User: The target is RPABC3, a subunit shared by DNA-directed RNA polymerases I, II and III, here from Tritrichomonadida.

Target sequence: MSELFSDTFTVTVIDRDGQQFDNVQRIEAENPNGDSKLILDINTQIYPMRLNMVFSLVLTSQISAEAPNNNQHWHPNQLKNSIATKYEYVMYGKVYRYEEESAHHKATVYISYGGLLMSLHGEQHALSLIPGSRNVYLLMREIKS

Starting minibinder, 74 residues: MSRYEELKELAKKFLEENKELYDDSEDEILDFLFALDADGGAIVVVIYKNGSEKRIYIKEYKGEYAEEIKELFR

Backbone model:
């Protein structure tokens, strides 16, 4: 199994406290229900973002597509359609902190992509697979209507 | 072409320049992606048809395309 988390987010804030470093934006984003809150540092030289941008975010432990249930045989053409071909921005990082608020069934996971930081706050059950992986890939793609 | 796609093209040329990094696999390259690690620099992740992957850290290499990629992360 490789997928640890997947959701859609809308950028709500960019650089709340002003831009601190060249080529880095700190974005804040929420999923449609508002029960997941994301703070994420982005390399703007590669992937500039804007307010109200809607994007898909996936955290995964492996890039190679794992077959869904049903088929046991690897087929070369299935790998050609891997999730890696669908994304516009990818970072490789390390989970360094996981905090639970068990009384409220919430958690926050913290990931560092070589110093570009991420915090993801949400329902404990939605985040529960992430701490099991030491290293993760972050994959992002804009969703356009 | 997006900047990510431009970087993927540079990464492809980097891999062609450095065939020994992936040429010892029995399987064909299915794809690769360009990943970032701000401390470690740019990473080319090679994905093989057999489902394995190999991470190549660009900062460890020299050559025309490796240097071109590094210039983007100054």
């Amino acid at each position: 199994m490789s997928e640890l988390f997947s959701d859609t987010f809308t950028v709500t804030v960019i650089d709340r406290d002003g831009q601190q470093f060249d080529n880095v934006q700190r974005i804040e984003a929420e999923n449609p229900n508002g029960d997941s809150k994301l703070i994420l540092d982005i390399n703007t030289q590669i992937y500039p973002m804007r307010l109200n941008m809607v994007f898909s975010l996936v955290l995964t432990s492996q890039i190679s597509a794992e077959a869904p249930n049903n088929n046991q045989h690897w087929h070369p053409n299935q790998l050609k359609n891997s999730i890696a071909t669908k994304y516009e921005y990818v970072m490789y990082g390390k989970v360094y902190r996981y905090e639970e608020e068990s009384a409220h069934h919430k958690a926050t996971v913290y990931i560092s992509y070589g110093g570009l930081l991420m915090s993801l706050h949400g329902e404990q059950h939605a985040l529960s697979l992430i701490p099991g992986s030491r290293n993760v890939y972050l994959l992002m793609r804009e969703i356009k209507s | 072409m997006s900047r990510y796609e431009e970087l993927k093209e540079l990464a492809k040329k980097f891999l062609e320049e450095n065939k020994e990094l992936y040429d010892d696999s029995e399987d064909e390259i299915l794809d690769f992606l360009f990943a970032l690690d701000a401390d470690g620099g740019a990473i080319v992740v090679v994905i093989y048809k057999n489902g394995s992957e190999k991470r190549i850290y660009i900062k460890e290499y020299k050559g025309e395309y490796a240097e071109e990629i590094k210039e983007l992360f100054r």

Where does the binder sit?

Expert: It lies against a group of target strands and their neighboring loops, with its first strand pairing with the backbone of target Val90 and Tyr92. All structures and outcomes here are computed by a structural model, so they are plausible but untested.

User: What happens with Arg3 to Glu and Leu7 to Phe, in the binder's first helix?

Expert: The modelled interface deteriorates, so the starting design stays. Glu3 keeps Arg3's contact with target Gln45 and adds Ile46, but Phe7 loses Leu7's packing on Ile46. The rigid ring may fit poorly, though neither edit is isolated.

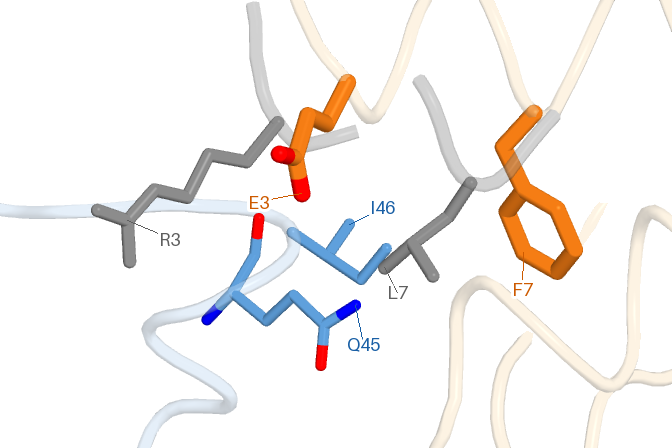
Arg3 to Glu and Leu7 to Phe near target Gln45 and Ile46, with old side chains gray, new ones orange and target residues blue. In every panel, a dashed line is a polar contact in that particular model; the text counts only contacts that most of the models share.

User: And Asp37 to Leu, in the first strand?

Expert: This is predicted to be severely damaging, and is dropped. Asp37 only grazes target Tyr92, Tyr113 and Gly114, yet with leucine the binder has no reliable placement. A short polar side chain may suit the approach to the next loop.

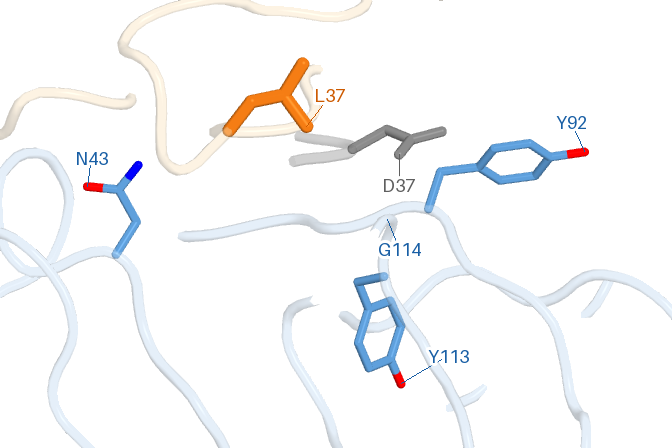
Asp37 to Leu, with target Asn43, Tyr92, Tyr113 and Gly114.

User: What about Asn50 to Met, between the second and third strands?

Expert: The modelled interface deteriorates sharply, and Asn50 stays. It has no stable target contact, but the variant cannot be positioned with confidence. Asparagine often suits tight turns, so the cause may lie in the binder's fold.

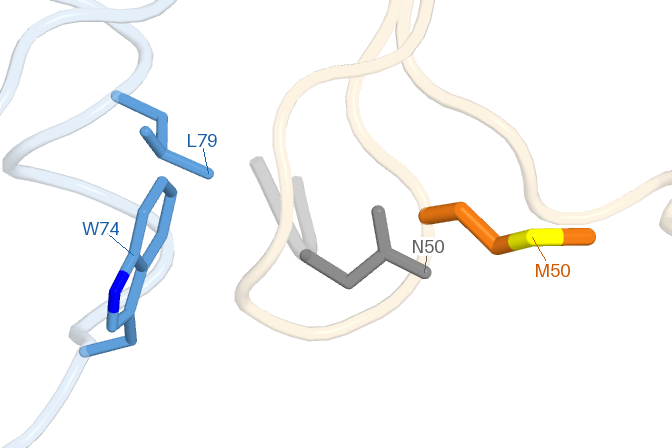
Asn50 to Met, with target Trp74 and Leu79.

User: How does Tyr48 to Ser fare, in the second strand?

Expert: It is predicted to be damaging and is discarded. Tyr48 makes no lasting contact with the target, yet serine leaves the binding arrangement uncertain. Perhaps the ring supports the binder's own packing.

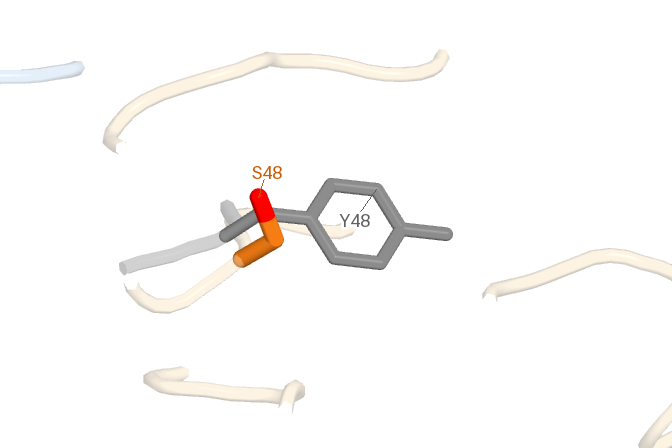
Tyr48 to Ser, with no target residue near enough to draw.

User: What do Leu30 to Tyr and Phe32 to Trp do in the first strand?

Expert: The modelled interface improves, making this the best design so far. Leu30 only brushed target Leu79, and Phe32 had no steady partner. Now Tyr30 packs against target Ala67 and its backbone hydrogen-bonds to Trp74, while Trp32 rests on Trp74 and Leu79. The larger aromatics probably bury more of these loops, though the credit cannot be divided. Elsewhere, binder Glu53 trades packing on target Tyr137 for Ile63 and gains a bond to Ser64, while binder Leu72 loses its bond to Gln45.

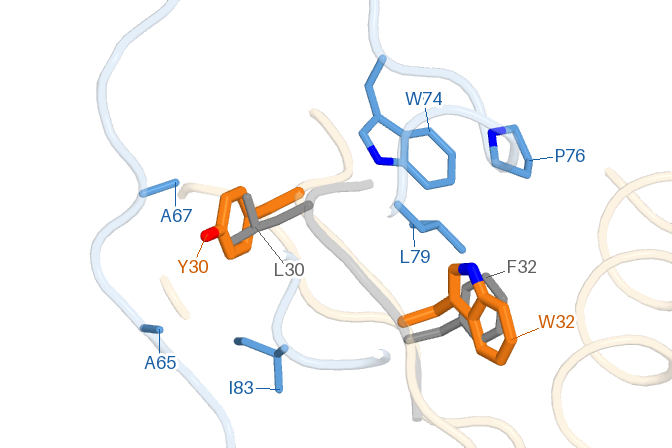
Leu30 to Tyr and Phe32 to Trp, with target Ala65, Ala67, Trp74, Pro76, Leu79 and Ile83.

User: On that design, what about Ile29 to Arg, in the preceding loop?

Expert: It is predicted to be tolerated, with no real change, so Ile29 remains. Arginine gives up isoleucine's packing on target Trp74, but binder Asp31 picks up Trp74 and Asn81, which may compensate.

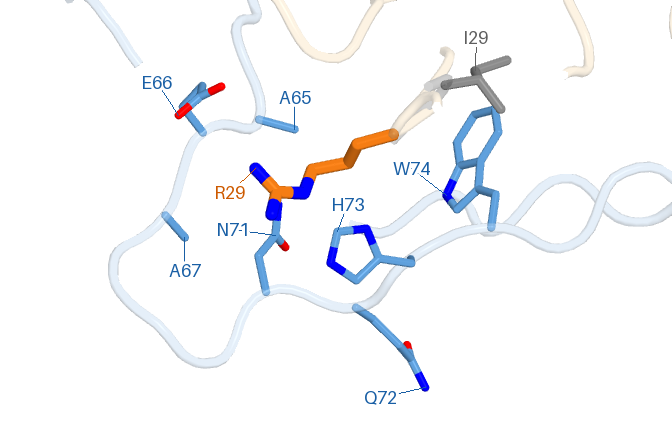
Ile29 to Arg, with target Ala65, Glu66, Ala67, His73 and Trp74.

User: And Asp31 to Glu with Glu53 to Phe, in the first and third strands?

Expert: The pair is predicted to be very damaging and is rejected. Asp31 hydrogen-bonds to target Ser82 and the backbone of Ile83 and Ala84. Glu53 bonds to Tyr137 and the backbone of Ile63 and Ser64. The variant has no dependable placement, and either longer reach at 31 or lost polarity at 53 could be responsible.

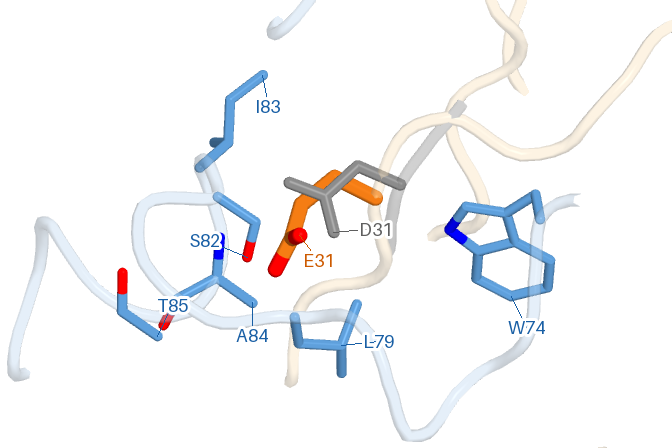
Asp31 to Glu, with target Ser82, Ile83, Ala84 and Thr85.

User: What follows from Glu6 to Arg in the first helix, plus Ala42 to Phe in the second strand?

Expert: The modelled interface deteriorates greatly, and neither is kept. Neither position steadily touches the target before or after, yet binder Tyr30 loses its bond to target Trp74, and binder Ala38 its packing on Gly114. The effect seems indirect, and the contacts don't reveal its source.

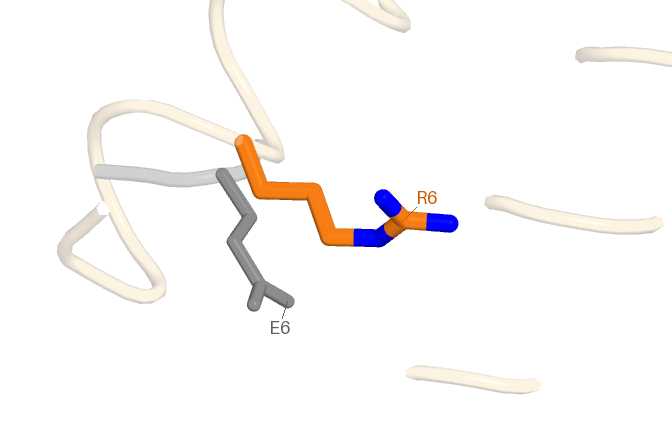
Glu6 to Arg, with no target residue within drawing range.

User: How about Glu16 to Asp in the first helix and Arg55 to Lys in the third strand?

Expert: Together they are predicted to be damaging, so both are dropped. The shorter Asp16 no longer reaches target Pro76. Lys55 still packs on target Tyr92 but lacks arginine's hydrogen bonds to Tyr92 and Tyr137. Charge is conserved, so reach and bonding geometry probably matter, though either edit could be the cause.

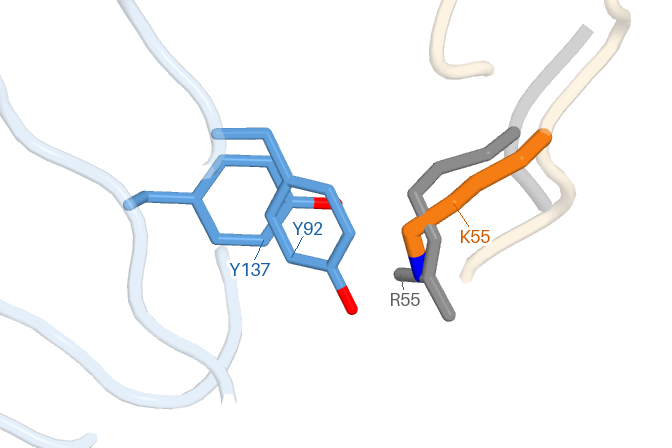
Arg55 to Lys, with target Tyr92 and Tyr137.

User: What does Asp31 to Trp do?

Expert: The modelled interface deteriorates, and Asp31 stays. Tryptophan packs on target Glu66, Ala67, Pro68 and Ser82, but gives up the hydrogen bonds to Ser82, Ile83 and Ala84. Extra surface apparently cannot replace a small carboxylate holding that backbone.

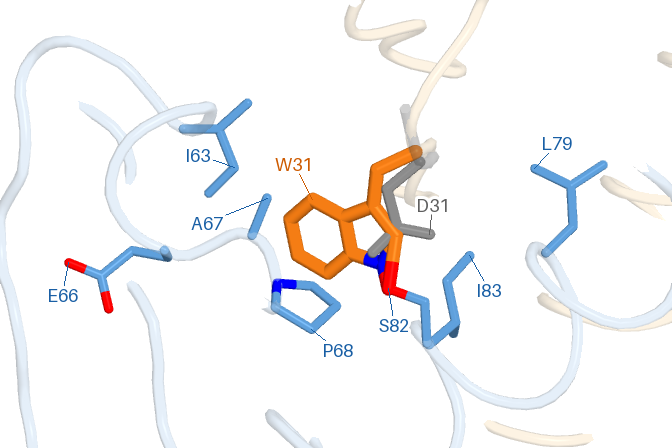
Asp31 to Trp, with target Glu66, Ala67, Pro68, Ser82 and Ile83.

User: And Ala35 to Ile, in the first strand?

Expert: A large deterioration is predicted, so alanine remains. Ala35 sits against target Val90, right beside the backbone pairing, and with isoleucine no convincing complex emerges. The branched side chain probably pushes the strands apart.

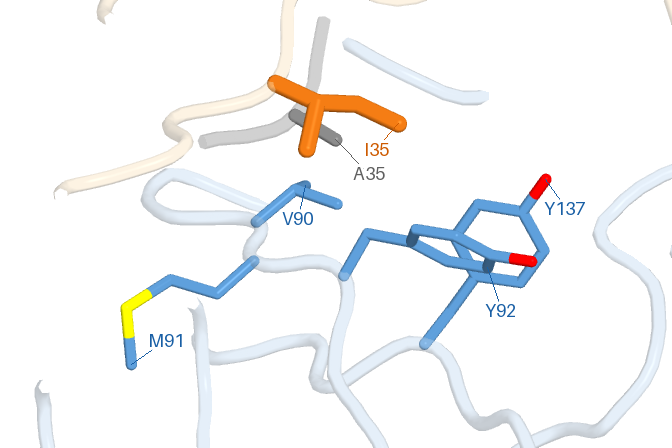
Ala35 to Ile, with target Val90, Met91, Tyr92 and Tyr137.

User: What about Glu53 to Phe alone?

Expert: It is predicted to be highly damaging and is discarded. Phenylalanine cannot make glutamate's hydrogen bonds to target Ile63, Ser64 and Tyr137, and the binder's position becomes uncertain. This edit could account for the earlier paired result, leaving the effect of Asp31 to Glu unknown.

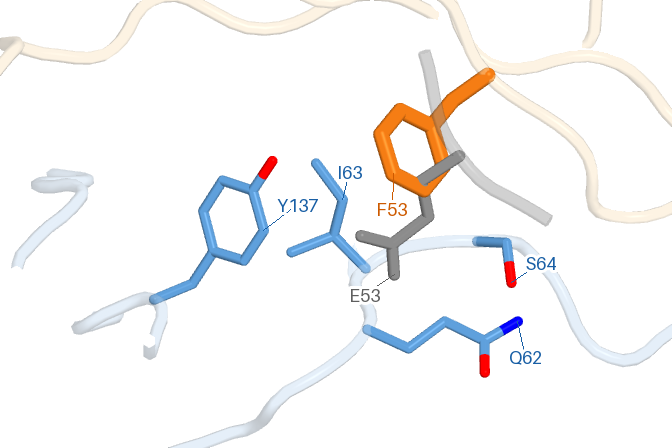
Glu53 to Phe, with target Gln62, Ile63, Ser64 and Tyr137.

User: How does Lys19 to Arg fare, in the loop after the first helix?

Expert: It is predicted to be advantageous and joins the best design so far. Lys19 had no steady partner, whereas Arg19 packs on target Trp74. Arginine's flat, charged end may lie well against the aromatic ring.

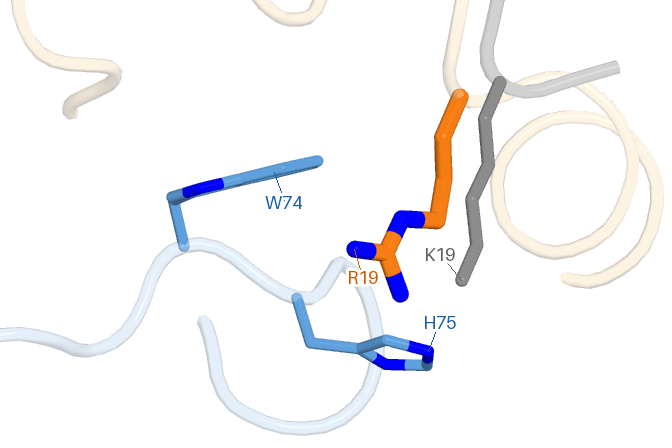
Lys19 to Arg, with target Trp74 and His75.

User: And Ile29 to Pro?

Expert: The modelled interface improves, and proline is carried forward. Like isoleucine, it packs on target Trp74. New hydrogen bonds appear elsewhere, from binder Tyr4, Lys8 and Tyr30 to the backbone of target Ile46, Tyr87 and Ala65, respectively. Proline may stiffen the loop and help seat the binder.

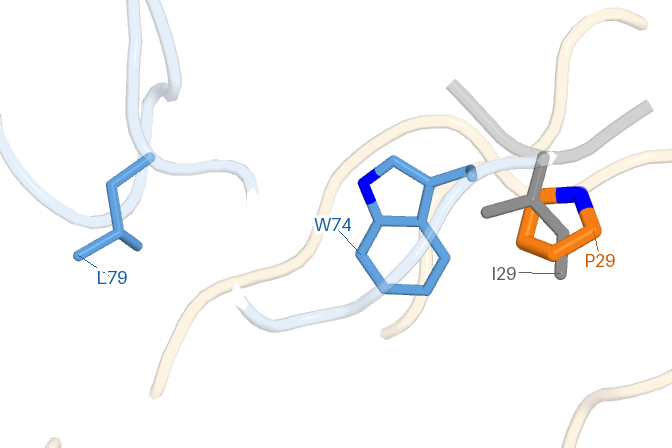
Ile29 to Pro, with target Trp74 and Leu79.

User: What comes of Arg3 to Phe with Asp37 to Glu?

Expert: The modelled interface deteriorates markedly, and both are rejected. Phe3 retains the contacts with target Gln45 and Ile46, while Glu37 shifts from Tyr113 and Gly114 to Tyr92. The new bonds from binder Tyr4 and Lys8 vanish. Given the leucine result, position 37 may need aspartate's compact shape, but Phe3 could contribute.

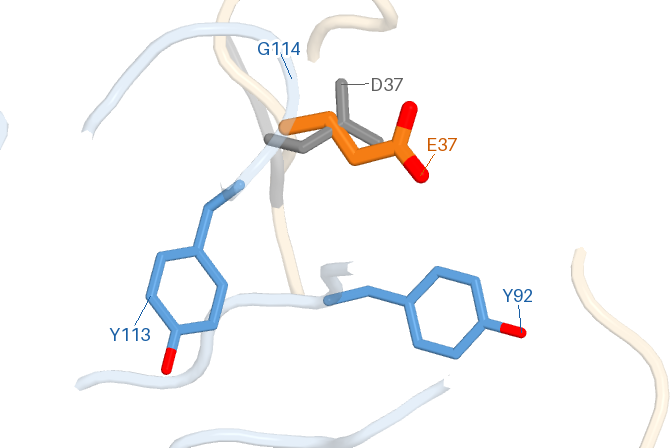
Asp37 to Glu, with target Tyr92, Tyr113 and Gly114.

User: What about Leu15 to Ala, in the first helix?

Expert: This is predicted to be strongly damaging, so leucine stays. Alanine loses Leu15's packing on target Pro76, and the binder shifts. Despite some new contacts, binder Lys12 also leaves Pro76, and Tyr4 loses its bonds to target Ile46 and Val90. Leucine's nonpolar bulk probably anchors the helix.

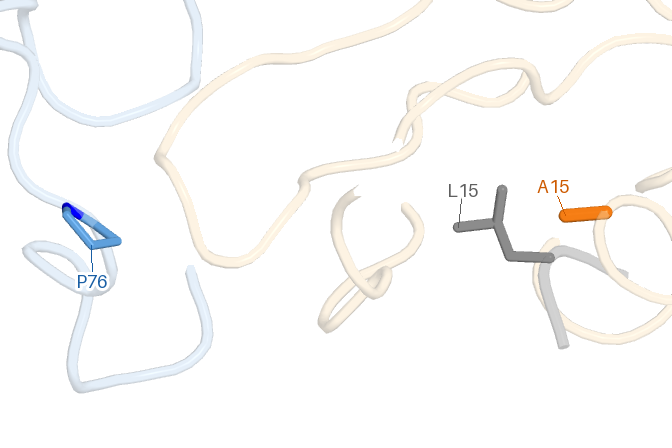
Leu15 to Ala, with target Pro76.

User: And Leu15 to Gly?

Expert: The modelled interface deteriorates severely, and the edit is dropped. No trustworthy placement remains. Glycine has no side chain to rest on target Pro76, and may also loosen the helix.

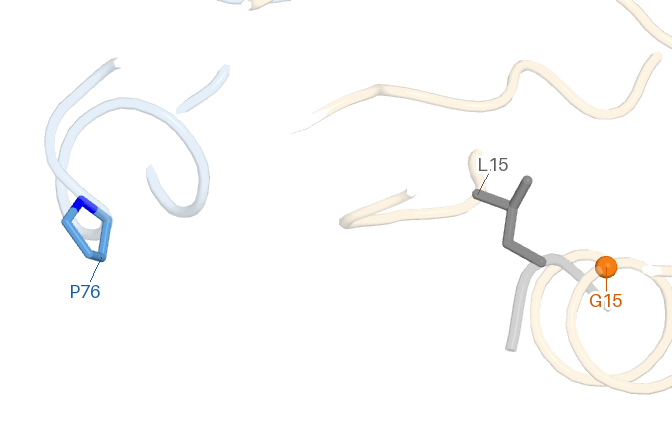
Leu15 to Gly, with target Pro76.

User: Which design is best overall?

Expert: The one carrying Lys19 to Arg, Ile29 to Pro, Leu30 to Tyr and Phe32 to Trp. Its interface is confidently modelled and predicted to be far better than the starting one, although Arg19 no longer shows a steady contact with target Trp74.

Final sequence: MSRYEELKELAKKFLEENRELYDDSEDEPYDWLFALDADGGAIVVVIYKNGSEKRIYIKEYKGEYAEEIKELFR

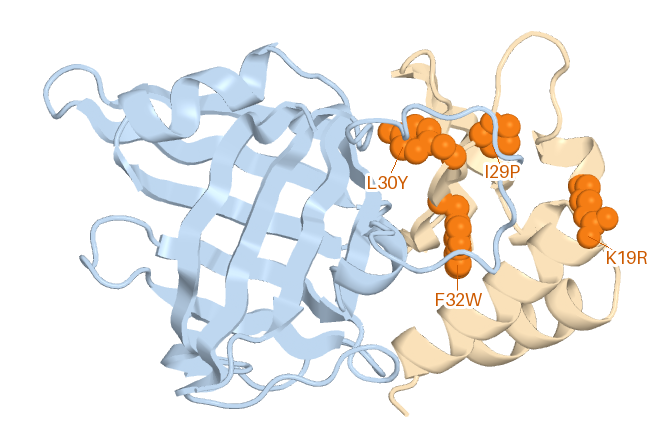
The final complex, with the target pale blue, the binder pale orange and the changed side chains as orange spheres.

User: So what does this target want from a binder?

Expert: The predictions favor a strand that pairs with target Val90 and Tyr92 through binder Leu36, with a small Ala35 and compact Asp37 alongside. Around target Trp74, they favor the aromatic pair Tyr30 and Trp32, supported by Pro29 and Arg19. Binder Leu15 supplies nonpolar bulk against target Pro76, while Tyr4 and Leu7 cover Ile46.

Polar anchors also appear important: binder Asp31 at target Ser82 and Ile83, Glu53 at Ile63 and Tyr137, and probably Arg55 at Tyr92 and Tyr137. The predictions argue against replacing those carboxylates with aromatics, enlarging Ala35 or shrinking Leu15. They also favor keeping binder Tyr48 and Asn50, even though neither steadily touches the target.